The target is a thioredoxin-dependent peroxiredoxin from Archaea, a member of an enzyme family that reduces peroxides.

Target sequence: MLKEGDNVSFIDEIFPNLKGKWIILYFYPKDFTSGCTREAISFRDKYEKFKEMGVEIIGVSVDDAETHKKFKEKLNLPFNLYSDKSRTLVKKFGVENMGKARRSTFLINPERNIVSVWGRVNIDIHADEIIEKLKEVKKWE

The binder is a nanobody of 113 residues, with this starting sequence: EVQLVESGGGVVQPGGSLRLSCVASRIGYSIPVAAWYRQTPGNQRDWLATITEAGTTFYADSVKGRFTVSRDNAKNTVYLQMNSLRPEDTALYYCRDVFNGYWGQGTLVTVSS

Computed backbone of the complex, before any changes:
Amino acid sequence: MLKEGDNVSFIDEIFPNLKGKWIILYFYPKDFTSGCTREAISFRDKYEKFKEMGVEIIGVSVDDAETHKKFKEKLNLPFNLYSDKSRTLVKKFGVENMGKARRSTFLINPERNIVSVWGRVNIDIHADEIIEKLKEVKKWE
Amino acid sequence: EVQLVESGGGVVQPGGSLRLSCVASRIGYSIPVAAWYRQTPGNQRDWLATITEAGTTFYADSVKGRFTVSRDNAKNTVYLQMNSLRPEDTALYYCRDVFNGYWGQGTLVTVSS
């Protein structure tokens, strides 16, 4: 698993429209499951706060693009989902588990250094704990 | 060992079109995330377009609306369709495998009357 301080500048070639922004890159096992649905909804409900803080959200799973489109539409998600069907991104971040993405989150700054890693996610508090981490780290920049 | 091979470059008049192709040397290799760059002498390589494995595309403002990146997974080929070409589009065009860091040798595009 990648760790705090690791540089992931290669993601600017994958998400070039997000260059210069903070990124929440969160991995989850599978669309339409109850845990993954709750997690996506919690990020949706806080999305305007993240946007105010200069932060964009990308969700990553191994589901195909058509499944992601349906999941995004059903939940009215304001952020994009990346289809990692080849598991290339999942492997690069070291979060592959039994052919799927393990639930984890990476907070990445504009210089593409990983600022924080959640290798185990408590869905109920996760969006809020990221907001608190952002308040802490952006005050010191 | 994987090498990327670009093709389809050539000489075209302003307003013309060209279609570039990129394949890997390894049979059956599919480029997970592909990008197109171009370079003029004395300058750094400029990013033009990216296509993800799922077919999501991104474009630099300088080429949006004129260039289209696409892929044919059955042929393991990535394309760059270039329309409404201008003399300033004259450059060496490179295909890049973003995850593995591979570059092709480039294909030359010349736009002149």
């Amino acid at each position: 698993m990648l760790k705090e301080g690791d540089n992931v500048s290669f993601i600017d070639e994958i998400f070039p429209n997000l260059k210069g922004k903070w990124i929440i890159l969160y991995f989850y096992p599978k669309d339409f499951t109850s845990g993954c649905t709750r997690e996506a909804i919690s990020f949706r409900d806080k999305y305007e706060k993240f946007k105010e803080m200069g932060v964009e959200i990308i969700g990553v799973s191994v589901d195909d693009a058509e499944t992601h489109k349906k999941f995004k539409e059903k939940l009215n998600l304001p952020f994009n989902l990346y289809s990692d069907k080849s598991r290339t991104l999942v492997k690069k971040f070291g979060v592959e588990n039994m052919g799927k993405a393990r639930r984890s989150t990476f907070l990445i700054n504009p210089e593409r250094n990983i600022v924080s890693v959640w290798g185990r996610v408590n869905i109920d508090i996760h969006a809020d704990e990221i907001i608190e981490k952002l308040k802490e780290v952006k005050k010191w920049e | 060992e994987v090498q990327l091979v670009e093709s389809g470059g050539g000489v075209v008049q302003p307003g013309g079109s060209l279609r570039l192709s990129c394949v890997a040397s390894r049979i059956g290799y599919s480029i997970p995330v592909a990008a197109w760059y171009r370079q003029t002498p004395g300058n750094q390589r400029d990013w033009l377009a990216t296509i993800t494995e799922a077919g999501t595309t991104f474009y630099a403002d300088s080429v949006k609306g004129r260039f289209t990146v696409s892929r044919d997974n059955a042929k393991n080929t990535v394309y760059l369709q270039m329309n409404s070409l201008r003399p300033e589009d004259t450059a060496l065009y490179y295909c890049r495998d973003v995850f593995n860091g591979y570059w092709g040798q480039g294909t030359l595009v010349t736009v002149s009357s």

The site on the target includes the helical residues Phe10, Glu13, Ile14, Pro16, Asn17, Ala65, Thr88, Leu89 and Lys92, the strand residues Tyr82 and Ser83, and the loop residues Phe15, Asp84, Lys85 and Ser86. Both chains are numbered sequentially, without an antibody numbering scheme. All structures and binding effects described here are computed, and none has been measured.

Each variant is compared with the baseline, the best design so far, which at first is the starting sequence.

What does Phe58Val do in the binder's CDR2?

Result: The substitution is predicted to be neutral, and the baseline stays. Phe58 lies against the target's Pro16 and Asn17, while the smaller valine reaches only Pro16. The contact with Asn17 therefore seems to contribute little.

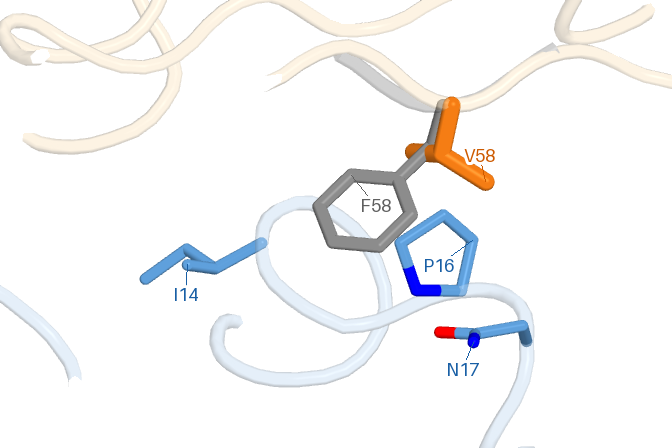
Phe58Val near the target's Ile14, Pro16 and Asn17, with the old side chain in gray, the new one in orange and target residues in blue. Each close-up shows one of several predicted models, with close polar atoms joined by dashes; only those that persist from model to model count as bonds in the text.

How does Ala54Asp, also in CDR2, compare?

Result: The modelled interaction is about as strong as before, so alanine is retained. Ala54 only grazes the target's Ala65 and Ser83. Aspartate rests against both, and the binder's Glu53 gains packing with the target's Ser86. The cost of partly shielding a carboxylate from water may cancel the added contact.

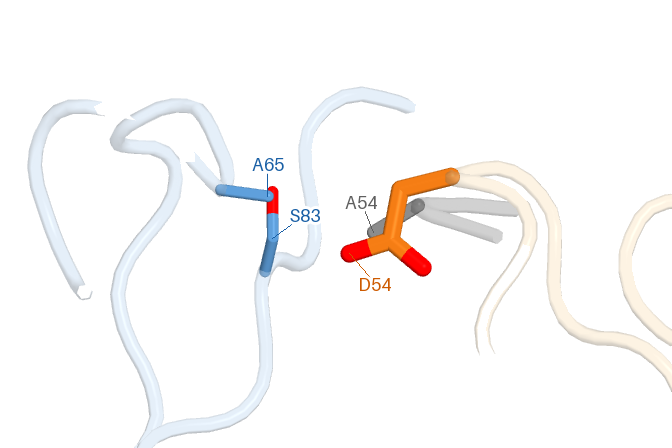
Ala54Asp beside the target's Ala65 and Ser83.

What happens with Val98Thr in CDR3?

Result: This variant is predicted to bind far worse and is dropped. Val98 packs against the target's Glu13, but with threonine the binder has no reliable placement. The two side chains have nearly the same shape, which suggests that trading a methyl group for a hydroxyl is costly at this spot.

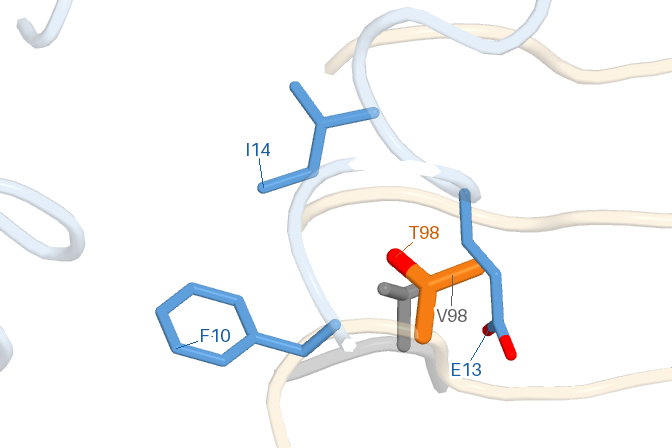
Val98Thr with the target's Phe10, Glu13 and Ile14.

What is the effect of Phe99Asp, one position along?

Result: The modelled interaction gets weaker, and phenylalanine stays. Its ring sits among the target's Phe10, Ile14, Thr88 and Leu89, while its backbone forms a hydrogen bond with Lys92. The aspartate variant yields no trustworthy complex. A short, charged side chain is probably a poor match for this largely hydrophobic patch.

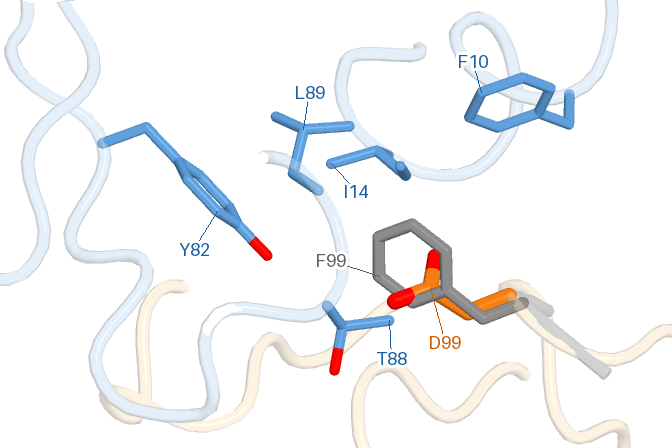
Phe99Asp, laid onto the earlier design's pose, with the target's Phe10, Ile14, Tyr82, Thr88 and Leu89.

And what about Phe99Tyr at the same position?

Result: It is far inferior by the score, leaving the baseline unchanged. Tyrosine keeps the ring that meets Phe10, Ile14, Thr88 and Leu89 on the target, yet the binding arrangement becomes uncertain. The added hydroxyl may lack room or a polar partner, though no dependable structure is available to show which.

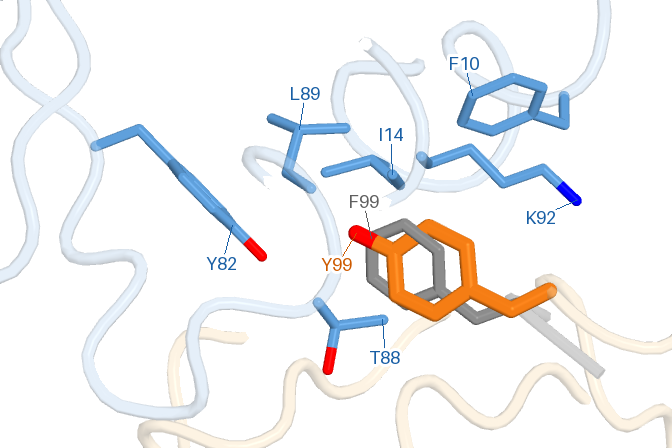
Phe99Tyr among the target's Phe10, Ile14, Tyr82, Thr88, Leu89 and Lys92.

How does the binder respond to Pro32Ser in CDR1?

Result: The substitution is predicted to be deleterious and is not kept. Pro32 leans on the target's Thr88, whereas the serine variant cannot be positioned with confidence. Serine may be too polar for a contact that a nonpolar side chain supplies.

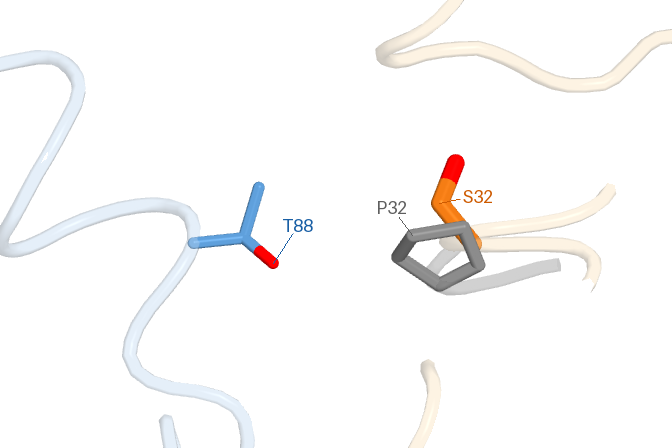
Pro32Ser next to the target's Thr88.

What follows from Arg96Tyr in CDR3?

Result: The binder is predicted to bind worse, so arginine remains. Arg96 both packs against the target's Glu13 and forms a salt bridge with it. Uncharged tyrosine cannot form that bridge, a plausible reason why the variant has no convincing bound arrangement.

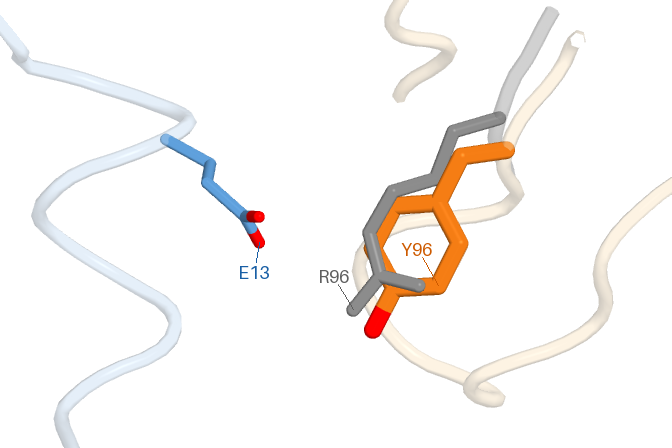
Arg96Tyr beside the target's Glu13.

What does Thr52His do in CDR2?

Result: The modelled interaction gets much stronger, and this variant becomes the baseline. Thr52 touches only the target's Tyr82. Histidine keeps that contact, adds packing with Ile14 and Phe15, and makes a hydrogen bond to the backbone of Ile14. Its ring offers both a flat surface and a hydrogen-bonding nitrogen, which likely lets it engage the two segments of the target together. The gain comes even though the binder's Glu53 loses its hydrogen bond to the backbone of the target's Lys85.

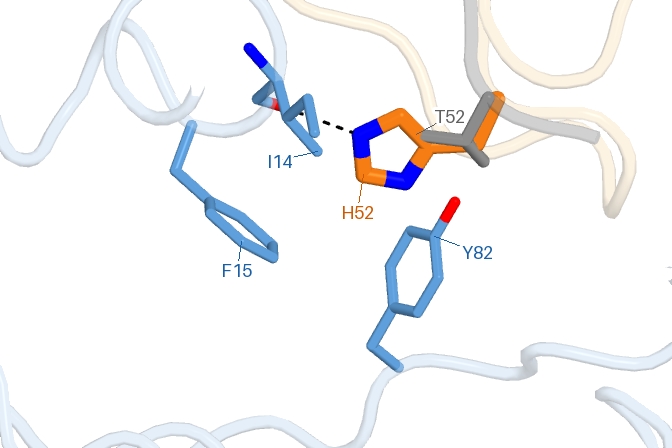
Thr52His with the target's Ile14, Phe15 and Tyr82.

With His52 in place, how does Val33Gln in CDR1 fare?

Result: It is predicted to be strongly deleterious, and valine is retained. Val33 sits against the target's Ile14, a pairing of hydrophobic side chains. With the longer, polar glutamine, no reliable complex emerges. Its amide may crowd the interface or be buried without a partner.

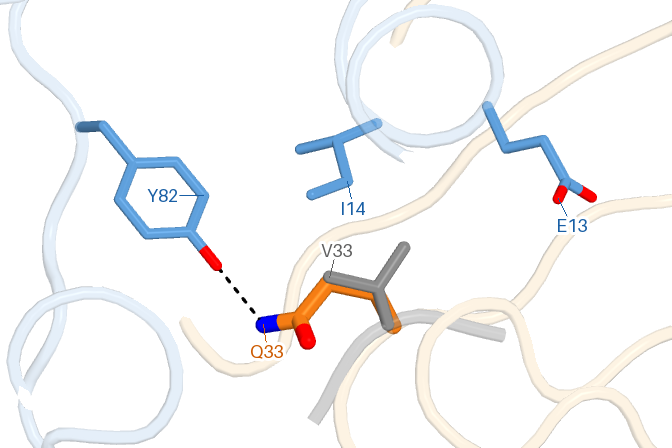
Val33Gln near the target's Glu13, Ile14 and Tyr82.

What happens when CDR3 carries Phe99Ile?

Result: This variant is predicted to bind better, and Ile99 joins His52 in the baseline. In the preceding design, Phe99 contacts the target's Phe10, Ile14, Thr88 and Leu89 but no longer has its backbone hydrogen bond to Lys92. Isoleucine gives up Phe10, keeps the rest, packs against Lys92 and restores that bond. A more compact hydrophobic side chain may let the loop settle more comfortably while still covering the patch.

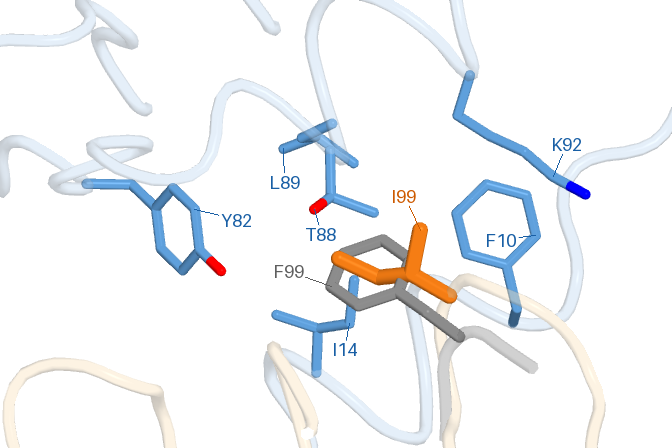
Phe99Ile among the target's Phe10, Ile14, Tyr82, Thr88, Leu89 and Lys92.

How does His52Tyr compare in CDR2?

Result: By the score it is inferior, so histidine stays. Tyrosine preserves the hydrogen bond to the backbone of the target's Ile14 and the packing with Tyr82, but loses the packing with Ile14 and Phe15. Elsewhere, the binder's Pro32 leaves the target's Thr88, and the binder's Thr50 loses its hydrogen bond to the backbone of Glu13.

There are apparent compensations: the binder's Val33 reaches Tyr82, and its Glu53 moves away from the target's similarly charged Asp84. Even so, the larger ring seems to shift the binder out of a better overall fit.

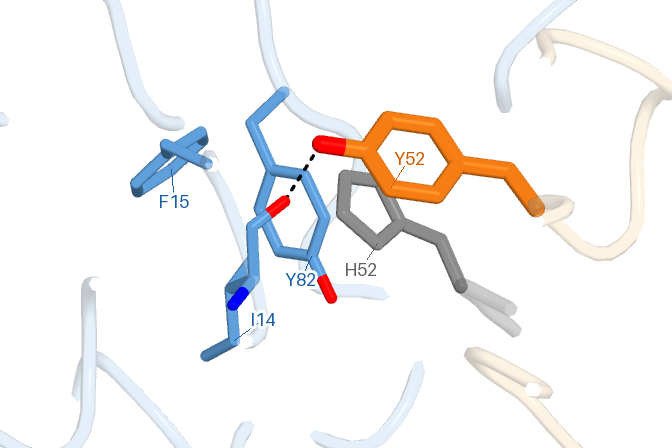
His52Tyr with the target's Ile14, Phe15 and Tyr82.

What is the effect of Pro32Ala in CDR1?

Result: The substitution is predicted to be beneficial, and Ala32 is carried forward with His52 and Ile99. Alanine touches the target's Thr88 just as proline does, and the binder's Glu53 gains packing with the target's Ser86. These contacts explain the gain only in part. Alanine may permit a small adjustment of the loop while staying nonpolar, unlike the serine tried earlier.

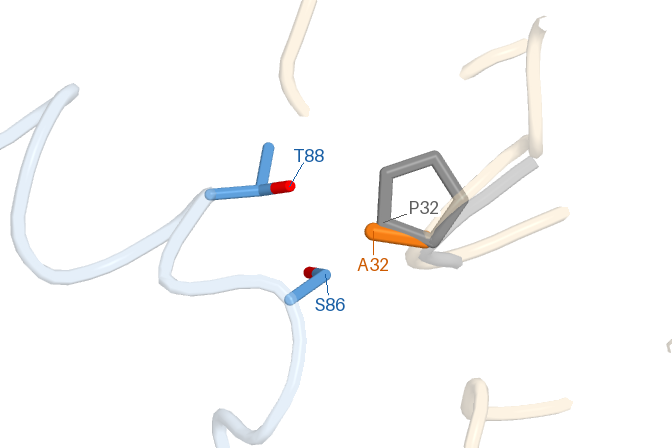
Pro32Ala beside the target's Ser86 and Thr88.

What does Ala54Asp do on this baseline?

Result: Once more it is predicted to be neutral, and it is not adopted. Alanine makes only glancing contact with the target's Ala65 and Ser83, and this time aspartate packs against Ala65 alone. The same outcome in different backgrounds suggests that this position lies at a tolerant edge of the interface.

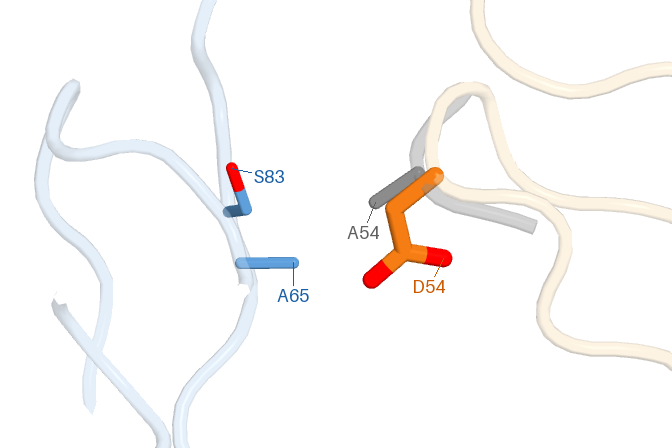
Ala54Asp near the target's Ala65 and Ser83.

How does the binder fare with Ile99Arg in CDR3?

Result: The modelled interaction gets far weaker, and isoleucine remains. Arginine keeps only the contact with the target's Thr88, losing the packing with Ile14, Leu89 and Lys92 as well as the backbone hydrogen bond. The binder's Ala32 and Val33 also separate from the target's Thr88 and Ile14, respectively. Although the binder's Glu53 is no longer close to the target's Asp84, that relief does not compensate. A long, positive side chain probably suits neither the hydrophobic patch nor the neighboring lysine.

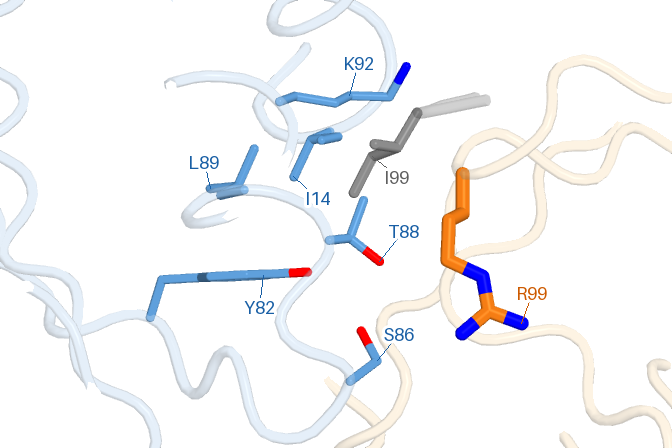
Ile99Arg with the target's Ile14, Tyr82, Ser86, Thr88, Leu89 and Lys92.

What follows from Ala32Val in CDR1?

Result: This variant is predicted to bind worse, so alanine is kept. Valine still meets the target's Thr88, and the losses appear in CDR3: the binder's Val98 parts from the target's Phe10, and its Ile99 from Ile14 and Leu89. The branched side chain may act as a wedge that holds the neighboring loop off the surface.

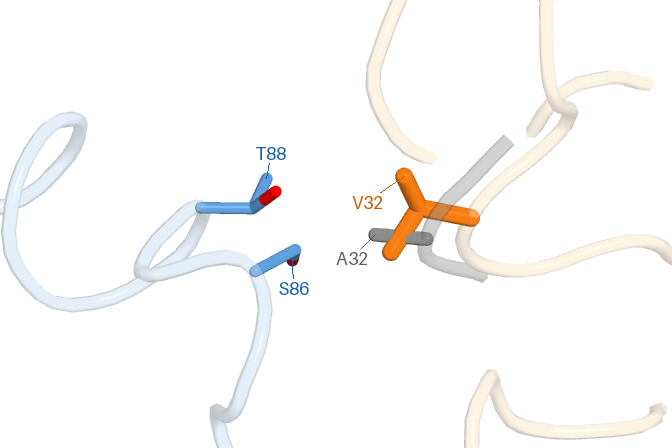
Ala32Val beside the target's Ser86 and Thr88.

What happens with Ile99Gly in CDR3?

Result: The substitution is predicted to be highly deleterious, and the baseline stands. Glycine retains the backbone hydrogen bond to the target's Lys92 but has no side chain to cover Ile14, Thr88, Leu89 or Lys92. The binder's Ala32 also loses the target's Thr88, and its Val98 loses Phe10. The hydrogen bond alone seems insufficient without hydrophobic packing, and glycine's flexibility may add to the cost.

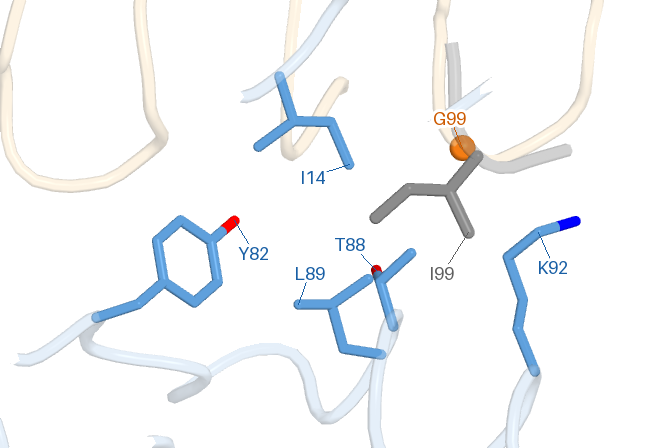
Ile99Gly among the target's Ile14, Tyr82, Thr88, Leu89 and Lys92.

The best design overall carries Pro32Ala/Thr52His/Phe99Ile. It is predicted to bind far better than the starting nanobody, and its interface is modelled with confidence.

Final sequence: EVQLVESGGGVVQPGGSLRLSCVASRIGYSIAVAAWYRQTPGNQRDWLATIHEAGTTFYADSVKGRFTVSRDNAKNTVYLQMNSLRPEDTALYYCRDVINGYWGQGTLVTVSS

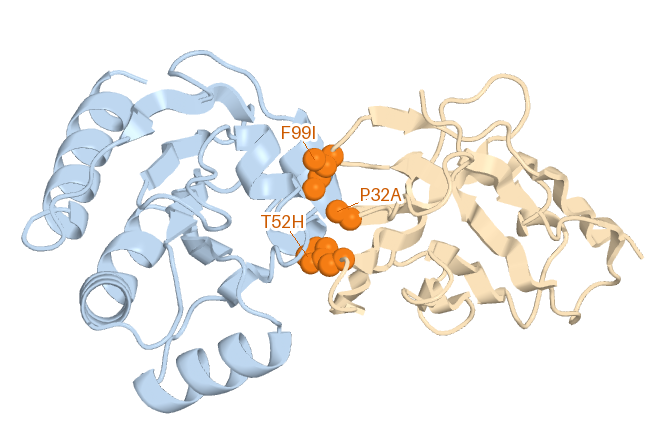
The whole final complex, with the target in pale blue, the binder in pale orange and the side chains that differ from the start as orange spheres.

What, then, does this target want from a binder? The predictions favor close-fitting nonpolar side chains around the target's Ile14. Isoleucine at binder position 99 covers Ile14, Thr88 and Leu89 and reaches Lys92, supported by valines at 33 and 98. At position 52 they favor histidine, which packs against Ile14, Phe15 and Tyr82 while hydrogen bonding to the backbone. Position 32 does best with a small, nonpolar alanine against Thr88, and position 96 with an arginine paired to the target's Glu13.

The final model also retains hydrogen bonds from the binder's Tyr37 and Thr50 to Glu13 and from its Glu53 to Ser86, along with Trp47 packed against Pro16. These binder positions are not varied, so their individual worth is untested. Positions 54 and 58 tolerate the substitutions tried.

The predictions argue against polar replacements at 32, 33 and 98, against tyrosine at 96, and against a charge, a tyrosine or a missing side chain at 99. They also disfavor extra bulk beyond alanine at 32 or histidine at 52, where a larger residue can keep a local contact while disturbing others across the interface.